Designing a minibinder against a bacterial cupin barrel

The starting design is a helical minibinder of 90 residues that sits against the strands and loops of a bacterial Cupin 2 conserved barrel domain-containing protein. All structures and outcomes here are computer predictions, not laboratory measurements.

Target: MSAHMSVFAPRTYKKGHRHGPGRAILIPKGEGYSLMWKEGEEKVVVRWQEGSMFVPPNRWFHQHFNVGAEPARYLAIHPPIQLNGYTEKVVNKNDQVEYVDEDPSIRAMFESELGQRGLKTLMPDEVYTDPDFAWR

Starting binder: SDRDQVRLNRFLAKAFARYLKNENPEEYIEYVVEGFKNFDREVVRRVLREMIRAHREMIKEFREEGEYELVRDIRRLLRFAEELLKRLNQ

In silico complex, binder last:
């Protein structure tokens, strides 16, 4: 098991997902928020910035949103790799929320958070209508 | 509970970010430890242990990758988590 770094482009967010053992997440750069929820329950907002650290509960959905004008970085231990082994990941399609299938309130909140900061989303409109959309 | 852990996450996300910027760490540590009284003590202890474990793993990995400035920040946050756990156990 190893640590990895992900980079979030400014004013974008990645798909929501859940996985087995939750490990600590550290934000070495950036500003944003995360949604954390158990299926069928209200979503909880956790706001973060440079230096923030938090531990999502095991098997809760979580989704991370960059509301900053700069790229955000986050560090995590690779629990998703343990759960998403190359040969076994197909069984858990319900463990990822596709943009086209997400609760519309997720996009609405993100755009509202950006608007409060005088920013416009950089999510392409196609992510919400094309189930085969792929980031470049 | 898992809900208590999520509420604790909101507190700790702010606490760690502010610690990185704080010039008077002792008074701030005491403030954060006092704030832990609003949460289940065993949940706080479990989360802090996981953070300490994760920081140690990250330091090893990123030092090998030459990320020395990042490692410096992680070491400082590790000491903060260790001190918080020590105070919680007193």
């Amino acid at each position: 098991m190893s640590a990895h770094m992900s980079v979030f482009a400014p004013r974008t967010y990645k798909k929501g997902h859940r996985h087995g053992p939750g490990r600590a997440i550290l934000i070495p750069k950036g500003e944003g928020y995360s949604l954390m929820w158990k299926e069928g329950e209200e979503k909880v907002v956790v706001r973060w910035q440079e230096g923030s650290m938090f531990v999502p509960p095991n098997r809760w959905f979580h989704q991370h949103f960059n509301v900053g004008a700069e790229p955000a970085r986050y560090l995590a231990i690779h629990p998703p790799i343990q759960l998403n082994g190359y040969t076994e990941k197909v069984v858990n399609k319900n463990d990822q929320v596709e943009y086209v299938d997400e609760d519309p309130s997720i996009r609405a909140m993100f755009e509202s958070e950006l608007g409060q900061r005088g920013l416009k989303t950089l999510m392409p409109d196609e992510v919400y209508t094309d189930p085969d959309f792929a980031w470049r | 509970s898992d809900r208590d852990q999520v509420r604790l996450n909101r507190f700790l996300a702010k606490a760690f970010a502010r610690y990185l910027k704080n010039e008077n760490p002792e008074e701030y540590i005491e403030y954060v430890v006092e704030g832990f009284k609003n949460f289940d003590r065993e949940v706080v202890r479990r989360v802090l242990r996981e953070m300490i474990r994760a920081h140690r793993e990250m330091i090893k990995e990123f030092r090998e990758e030459g990320e020395y400035e990042l490692v410096r920040d992680i070491r400082r946050l590790l000491r903060f988590a260790e001190e918080l756990l020590k105070r919680l156990n007193q």

The binder's first helix runs along target Val44, Val46 and the stretch from Ser52 to Trp60. Its third helix covers target Met53, Val55, Leu75 and Ile77, and its fourth reaches target Leu26 and Pro28. Each round mutates the binder and compares the result with the baseline, the best design so far.

Q: Leu70, in the fourth helix, rests on target Pro28 and Leu75. What does Leu70 to Val do?

A: Predicted affinity decreases, so the baseline stays. Valine only grazes target Met5 and Leu75, and binder Glu67 loses its salt bridge to target Arg73. The shorter side chain probably cannot reach across this hydrophobic patch.

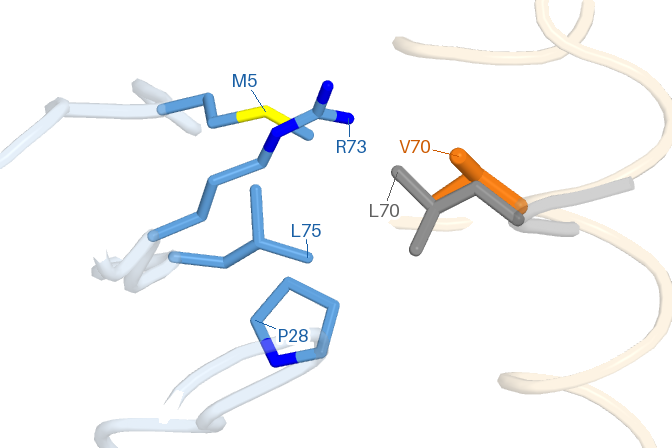
Leu70 to Val near target Met5, Pro28, Arg73 and Leu75, with the old side chain gray, the new one orange and target residues blue. Here and below, any dashes link polar atoms that lie close in one sampled model; the discussion ignores those that don't recur across predictions.

Q: Val6, in the first helix, lies against target Val44, Pro57 and Trp60. What about Val6 to Ala?

A: The design is predicted to bind far better and becomes the baseline. Alanine keeps the same partners, while binder Arg3 gains a hydrogen bond to the backbone of target Glu42, and binder Asn9 and Met58 reach target Met36 and Ala76. Binder Asp2 loses a hydrogen bond to target Trp60. A smaller side chain may let the helix settle closer.

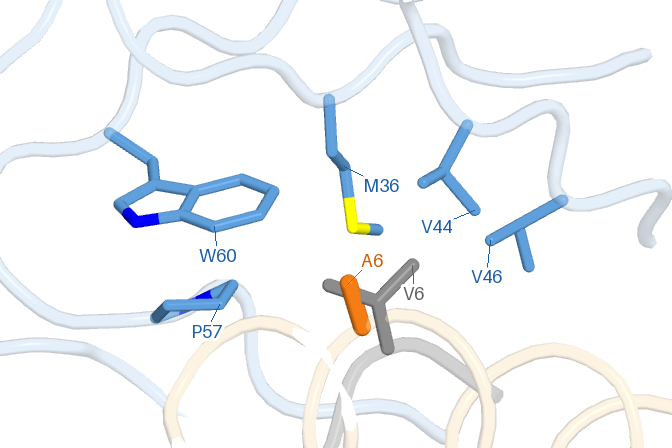
Val6 to Ala among target Val44, Pro57 and Trp60.

Q: Leu12 brushes target Met53, Met58 covers target Leu26 and Leu75 through Ile77, and Glu61 meets target Ser2 and hydrogen bonds to the Ala3 backbone. What follows from Leu12 to Arg, Met58 to Tyr and Glu61 to Asp?

A: Predicted binding is greatly reduced, and the set is dropped. No reliable pose emerges. A rigid tyrosine may not fit where methionine did, but the mutations cannot be judged separately.

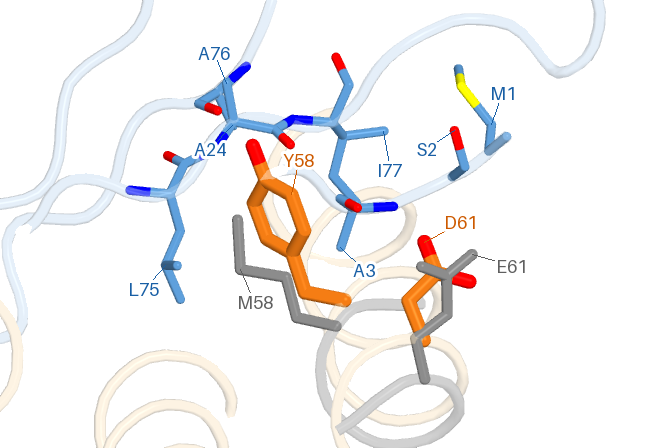
Met58 to Tyr and Glu61 to Asp, laid onto the earlier pose, near target Ser2, Ala3, Leu75 and Ile77.

Q: Gln5 touches target Pro57 and hydrogen bonds to the target's Val55 backbone. How does Gln5 to Leu fare?

A: It is predicted to bind far more weakly and is discarded. The binder cannot be placed with confidence. Leucine's side chain forms no hydrogen bonds, so an anchor is probably lost.

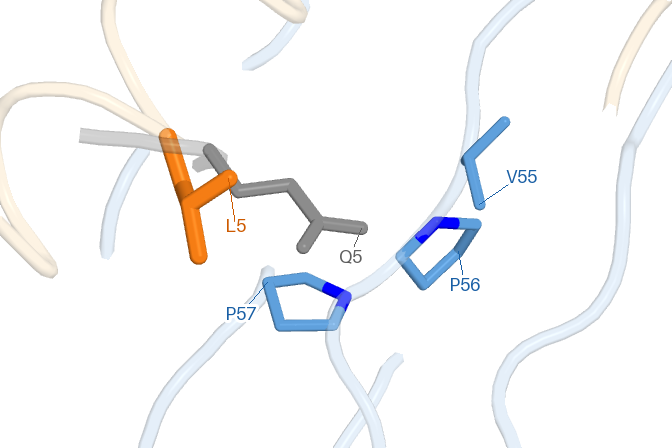
Gln5 to Leu beside target Val55, Pro56 and Pro57.

Q: In the third helix, Glu50 touches target Val55, Arg53 grazes target Met1, and Glu57 meets target Ile77. What happens with Glu50 to Asn, Arg53 to Phe and Glu57 to Met?

A: The variant is predicted to bind worse and is set aside. Phenylalanine finds target Pro79 and methionine keeps Ile77, but asparagine only skims target Gly22, Ala24 and Val55. Binder Met58 also leaves target Ala76. Looser packing may contribute, though no single cause stands out.

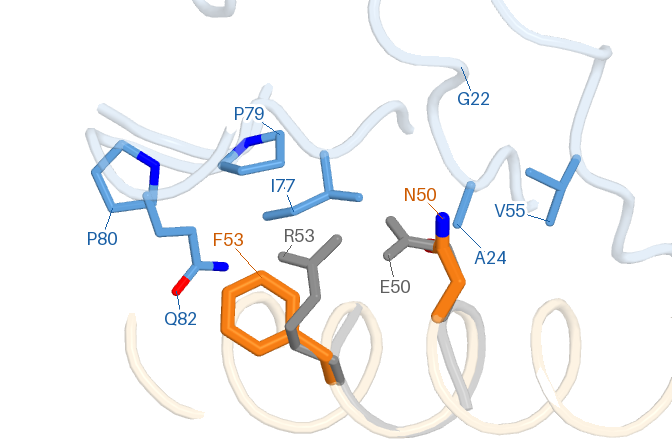
Glu50 to Asn and Arg53 to Phe near target Ala24, Val55 and Pro79.

Q: Arg10 lies on target Val45 and Val46, Phe16 on target Ser52 and Met53, and Met51 on target Met53 through Val55. What about Arg10 to His, Phe16 to Val and Met51 to Ala?

A: Predicted affinity decreases sharply, leaving the baseline in place. Histidine shifts to target Arg47, valine touches target Gly51 through Met53, and alanine retains only Met53. Shrinking all three side chains probably leaves the strands poorly covered.

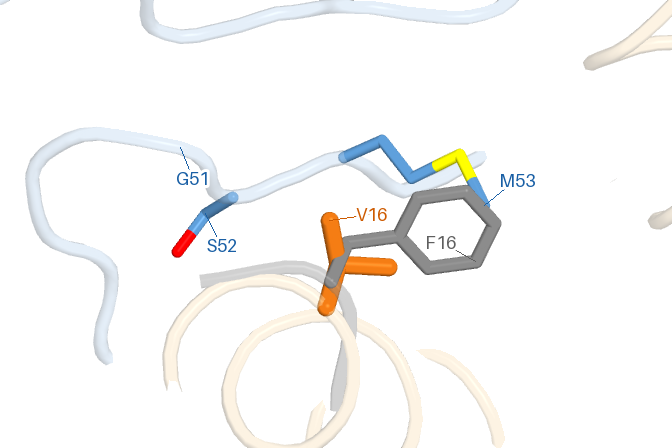
Phe16 to Val against target Gly51, Ser52 and Met53.

Q: Leu12 grazes target Met53, Ala17 touches target Gln49 and Gly51, and Glu50 meets target Val55. What comes of Leu12 to Glu, Ala17 to Ser and Glu50 to Gln?

A: Predicted binding is essentially unchanged, and the baseline stays. Glutamate and serine hydrogen bond to the target backbone at Val55 and Glu50, respectively, while glutamine keeps Val55. Binder Asn9 and Met58 lose some packing, so gains and losses may cancel.

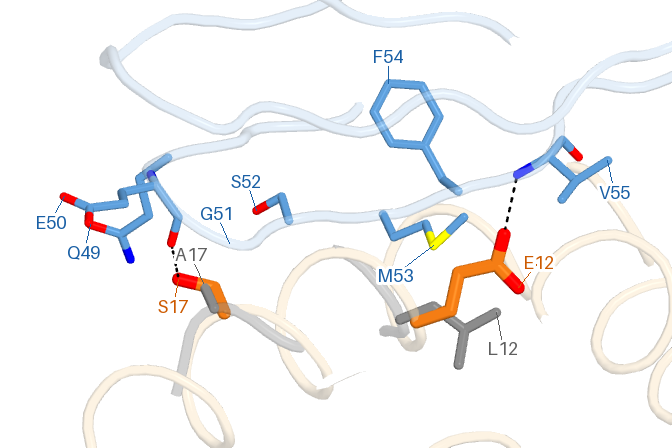
Ala17 to Ser and Leu12 to Glu along target Gln49 through Val55.

Q: Phe62, in the third helix, contacts target Ala3, Met5 and Leu75. What does Phe62 to Met do?

A: It is predicted to bind more tightly and becomes the baseline. Methionine touches only target Leu75, and binder Met58 and Leu70 lose some packing. The contacts do not explain the gain, though a flexible side chain may fit more easily.

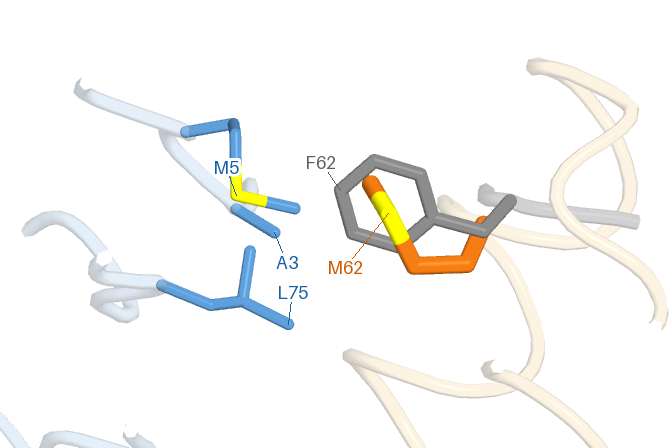
Phe62 to Met near target Ala3, Met5 and Leu75.

Q: Arg3 engages target Glu41, Glu42 and Trp60, Gln5 bonds to the target's Val55 backbone, and Ala13 bonds through its own backbone to target Ser52. What about Arg3 to Met, Gln5 to Leu and Ala13 to Ser?

A: The set is far inferior by the score and is dropped. Serine adds hydrogen bonds to target Arg47 and Ser52, but methionine and leucine give up their predecessors' polar bonds. Leucine is the likeliest cause, since it was damaging alone.

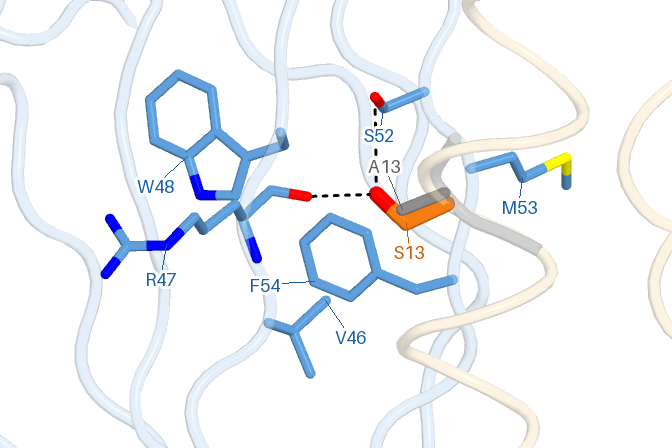
Ala13 to Ser near target Arg47, Ser52, Met53 and Phe54.

Q: Phe16, in the first helix, covers target Ser52 and Met53. How does Phe16 to Ile fare?

A: Predicted binding is much reduced, so phenylalanine stays. No dependable pose is found. Like the earlier valine, isoleucine branches near the backbone and probably cannot replace the ring's broad face.

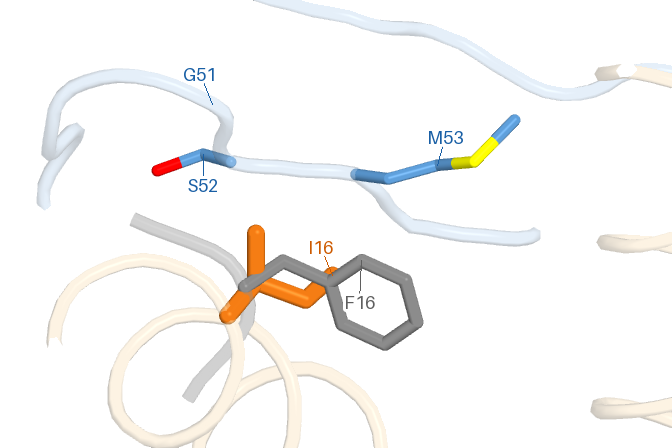
Phe16 to Ile beside target Gly51, Ser52 and Met53.

Q: Ala13 bonds through its backbone to target Ser52, His55 touches target Met53, and Glu57 contacts target Met1 and Ile77. What follows from Ala13 to Ser, His55 to Phe and Glu57 to Met?

A: Predicted affinity increases, and all three enter the baseline. Serine adds hydrogen bonds to target Ser52 and the Arg47 backbone, and binder Ala17 gains a backbone bond to target Gly51. Phenylalanine and methionine offer nonpolar surfaces to target Met53 and Ile77. Each seems chemically suited, but none can be credited alone.

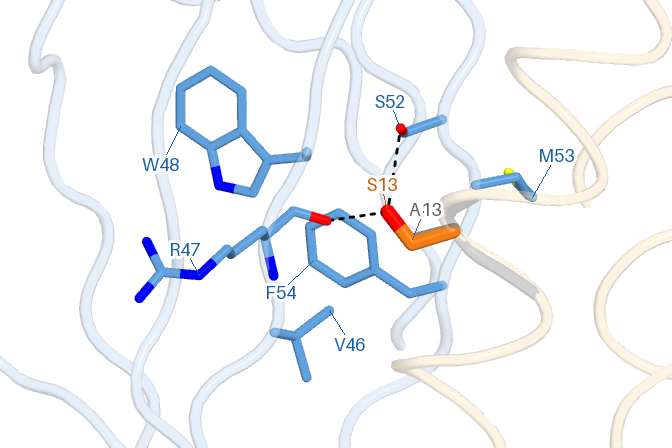
Ala13 to Ser near target Val46, Arg47 and Ser52.

Q: Arg3 engages target Glu41, Glu42 and Trp60, Met51 covers target Met53 through Val55, and Glu67, in a loop, pairs with target Arg73. What about Arg3 to Tyr, Met51 to Glu and Glu67 to Met?

A: This variant is predicted to bind far worse and is discarded. Both salt bridges vanish as tyrosine moves onto target Val44 and Trp60 and methionine onto target Met5. Glutamate retains only target Met53, and its charge probably suits that hydrophobic surface poorly.

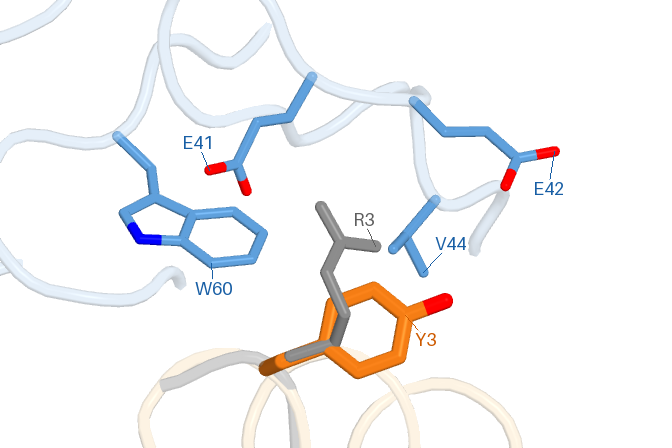
Arg3 to Tyr near target Glu41, Glu42, Val44 and Trp60.

Q: Asp2 rests on target Pro57 and Trp60. What does Asp2 to Asn do?

A: Predicted affinity holds about level, and the baseline stays. Asparagine keeps both contacts, suggesting that the charge matters little.

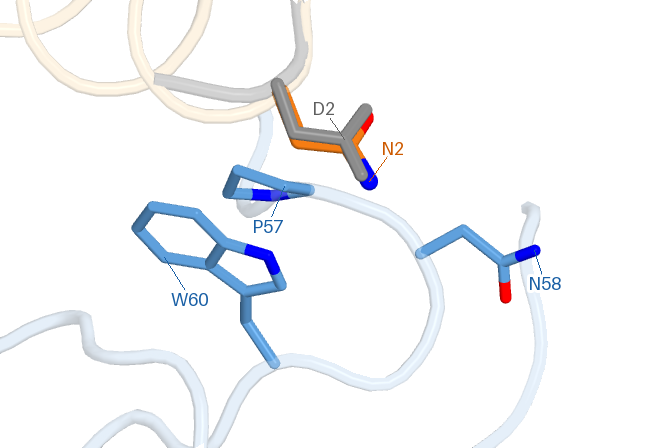
Asp2 to Asn beside target Pro57 and Trp60.

Q: Glu67 forms a salt bridge with target Arg73. What about Glu67 to Asp?

A: The two are comparable by the score, so glutamate remains. Aspartate preserves the bridge, perhaps because the loop accommodates either length.

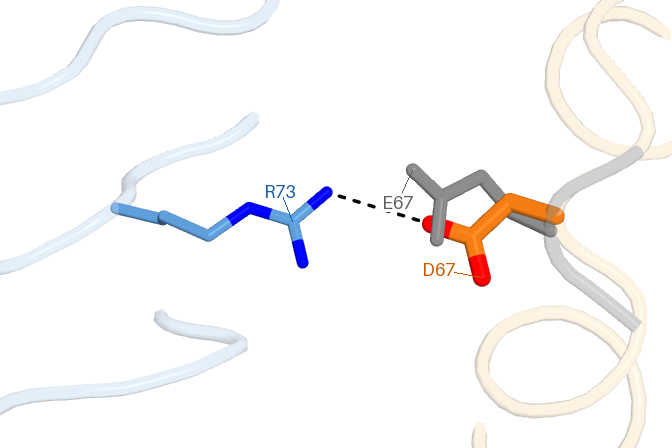
Glu67 to Asp facing target Arg73.

Q: Ser13 hydrogen bonds to target Ser52 and the Arg47 backbone. How does Ser13 to His fare?

A: It is predicted to bind much more weakly and is dropped. Histidine bonds to both partners and presses on target Val46 and Phe54, but binder Asn9 leaves Val46 and binder Arg3 loses its polar bonds. The bulky ring probably displaces the helix.

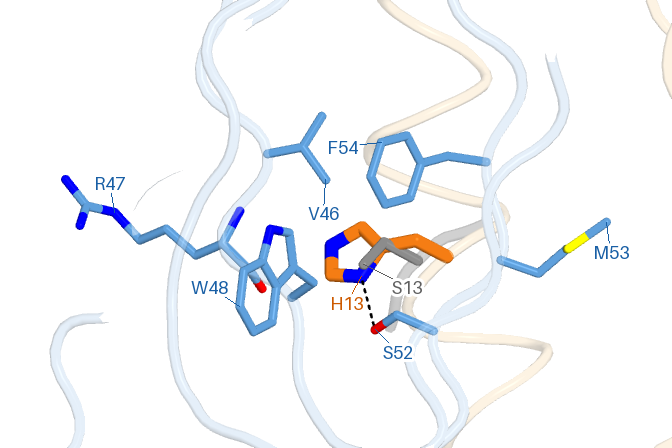
Ser13 to His among target Val46, Arg47, Ser52 and Phe54.

Q: Arg3 pairs with target Glu41, bonds to the Glu42 backbone and touches Trp60. What does Arg3 to Tyr do alone?

A: Predicted binding is about the same, and arginine stays. Tyrosine keeps only target Trp60, so the polar bonds appear dispensable. This points to Met51 to Glu, Glu67 to Met or both behind the earlier combination's loss.

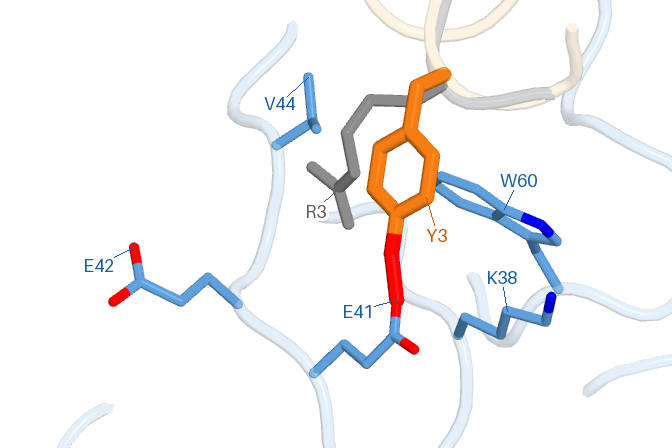
Arg3 to Tyr near target Glu41, Glu42 and Trp60.

Q: Glu61 touches target Ala3. What about Glu61 to Ile?

A: Predicted affinity barely moves, and the baseline is retained. Isoleucine makes the same contact, which apparently does not depend on charge.

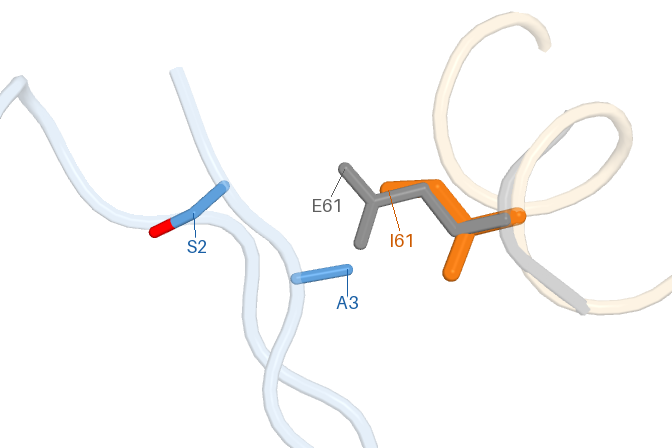
Glu61 to Ile beside target Ser2 and Ala3.

Q: Leu20 grazes target Gly51. What does Leu20 to Val do?

A: Predicted binding is effectively unchanged, so leucine stays. Valine is equally peripheral. Binder Asp73 no longer sits near the like-charged target Glu50, with no evident benefit.

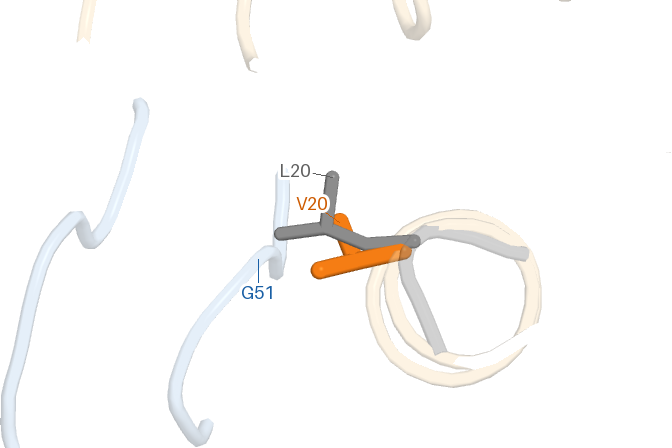
Leu20 to Val near target Gly51.

The best design overall carries Val6 to Ala, Ala13 to Ser, His55 to Phe, Glu57 to Met and Phe62 to Met. It has a confidently modelled interface and is predicted to bind far better than the start.

Final binder: SDRDQARLNRFLSKAFARYLKNENPEEYIEYVVEGFKNFDREVVRRVLREMIRAFRMMIKEMREEGEYELVRDIRRLLRFAEELLKRLNQ

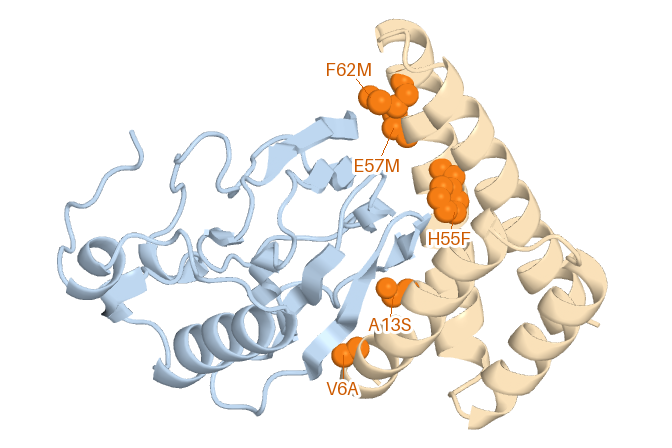
The final complex, with the target pale blue, the binder pale orange and side chains that differ from the start as orange spheres.

On the binder's first helix, the predictions favor small residues at positions 6 and 13, glutamine at 5 to bond with the target backbone, and phenylalanine at 16 over target Met53. On the third, they favor methionine at 62 and, on evidence from combined mutations only, methionine at 51, 57 and 58 and phenylalanine at 55 against the target's hydrophobic strands. Leucine at 70 and either acid at 67 complete the interface, while positions 2, 3, 20 and 61 tolerate the single substitutions tried. The predictions argue against bulk at 6 or 13, leucine at 5, short branched side chains at 16 or 70, and probably a small or charged residue at 51.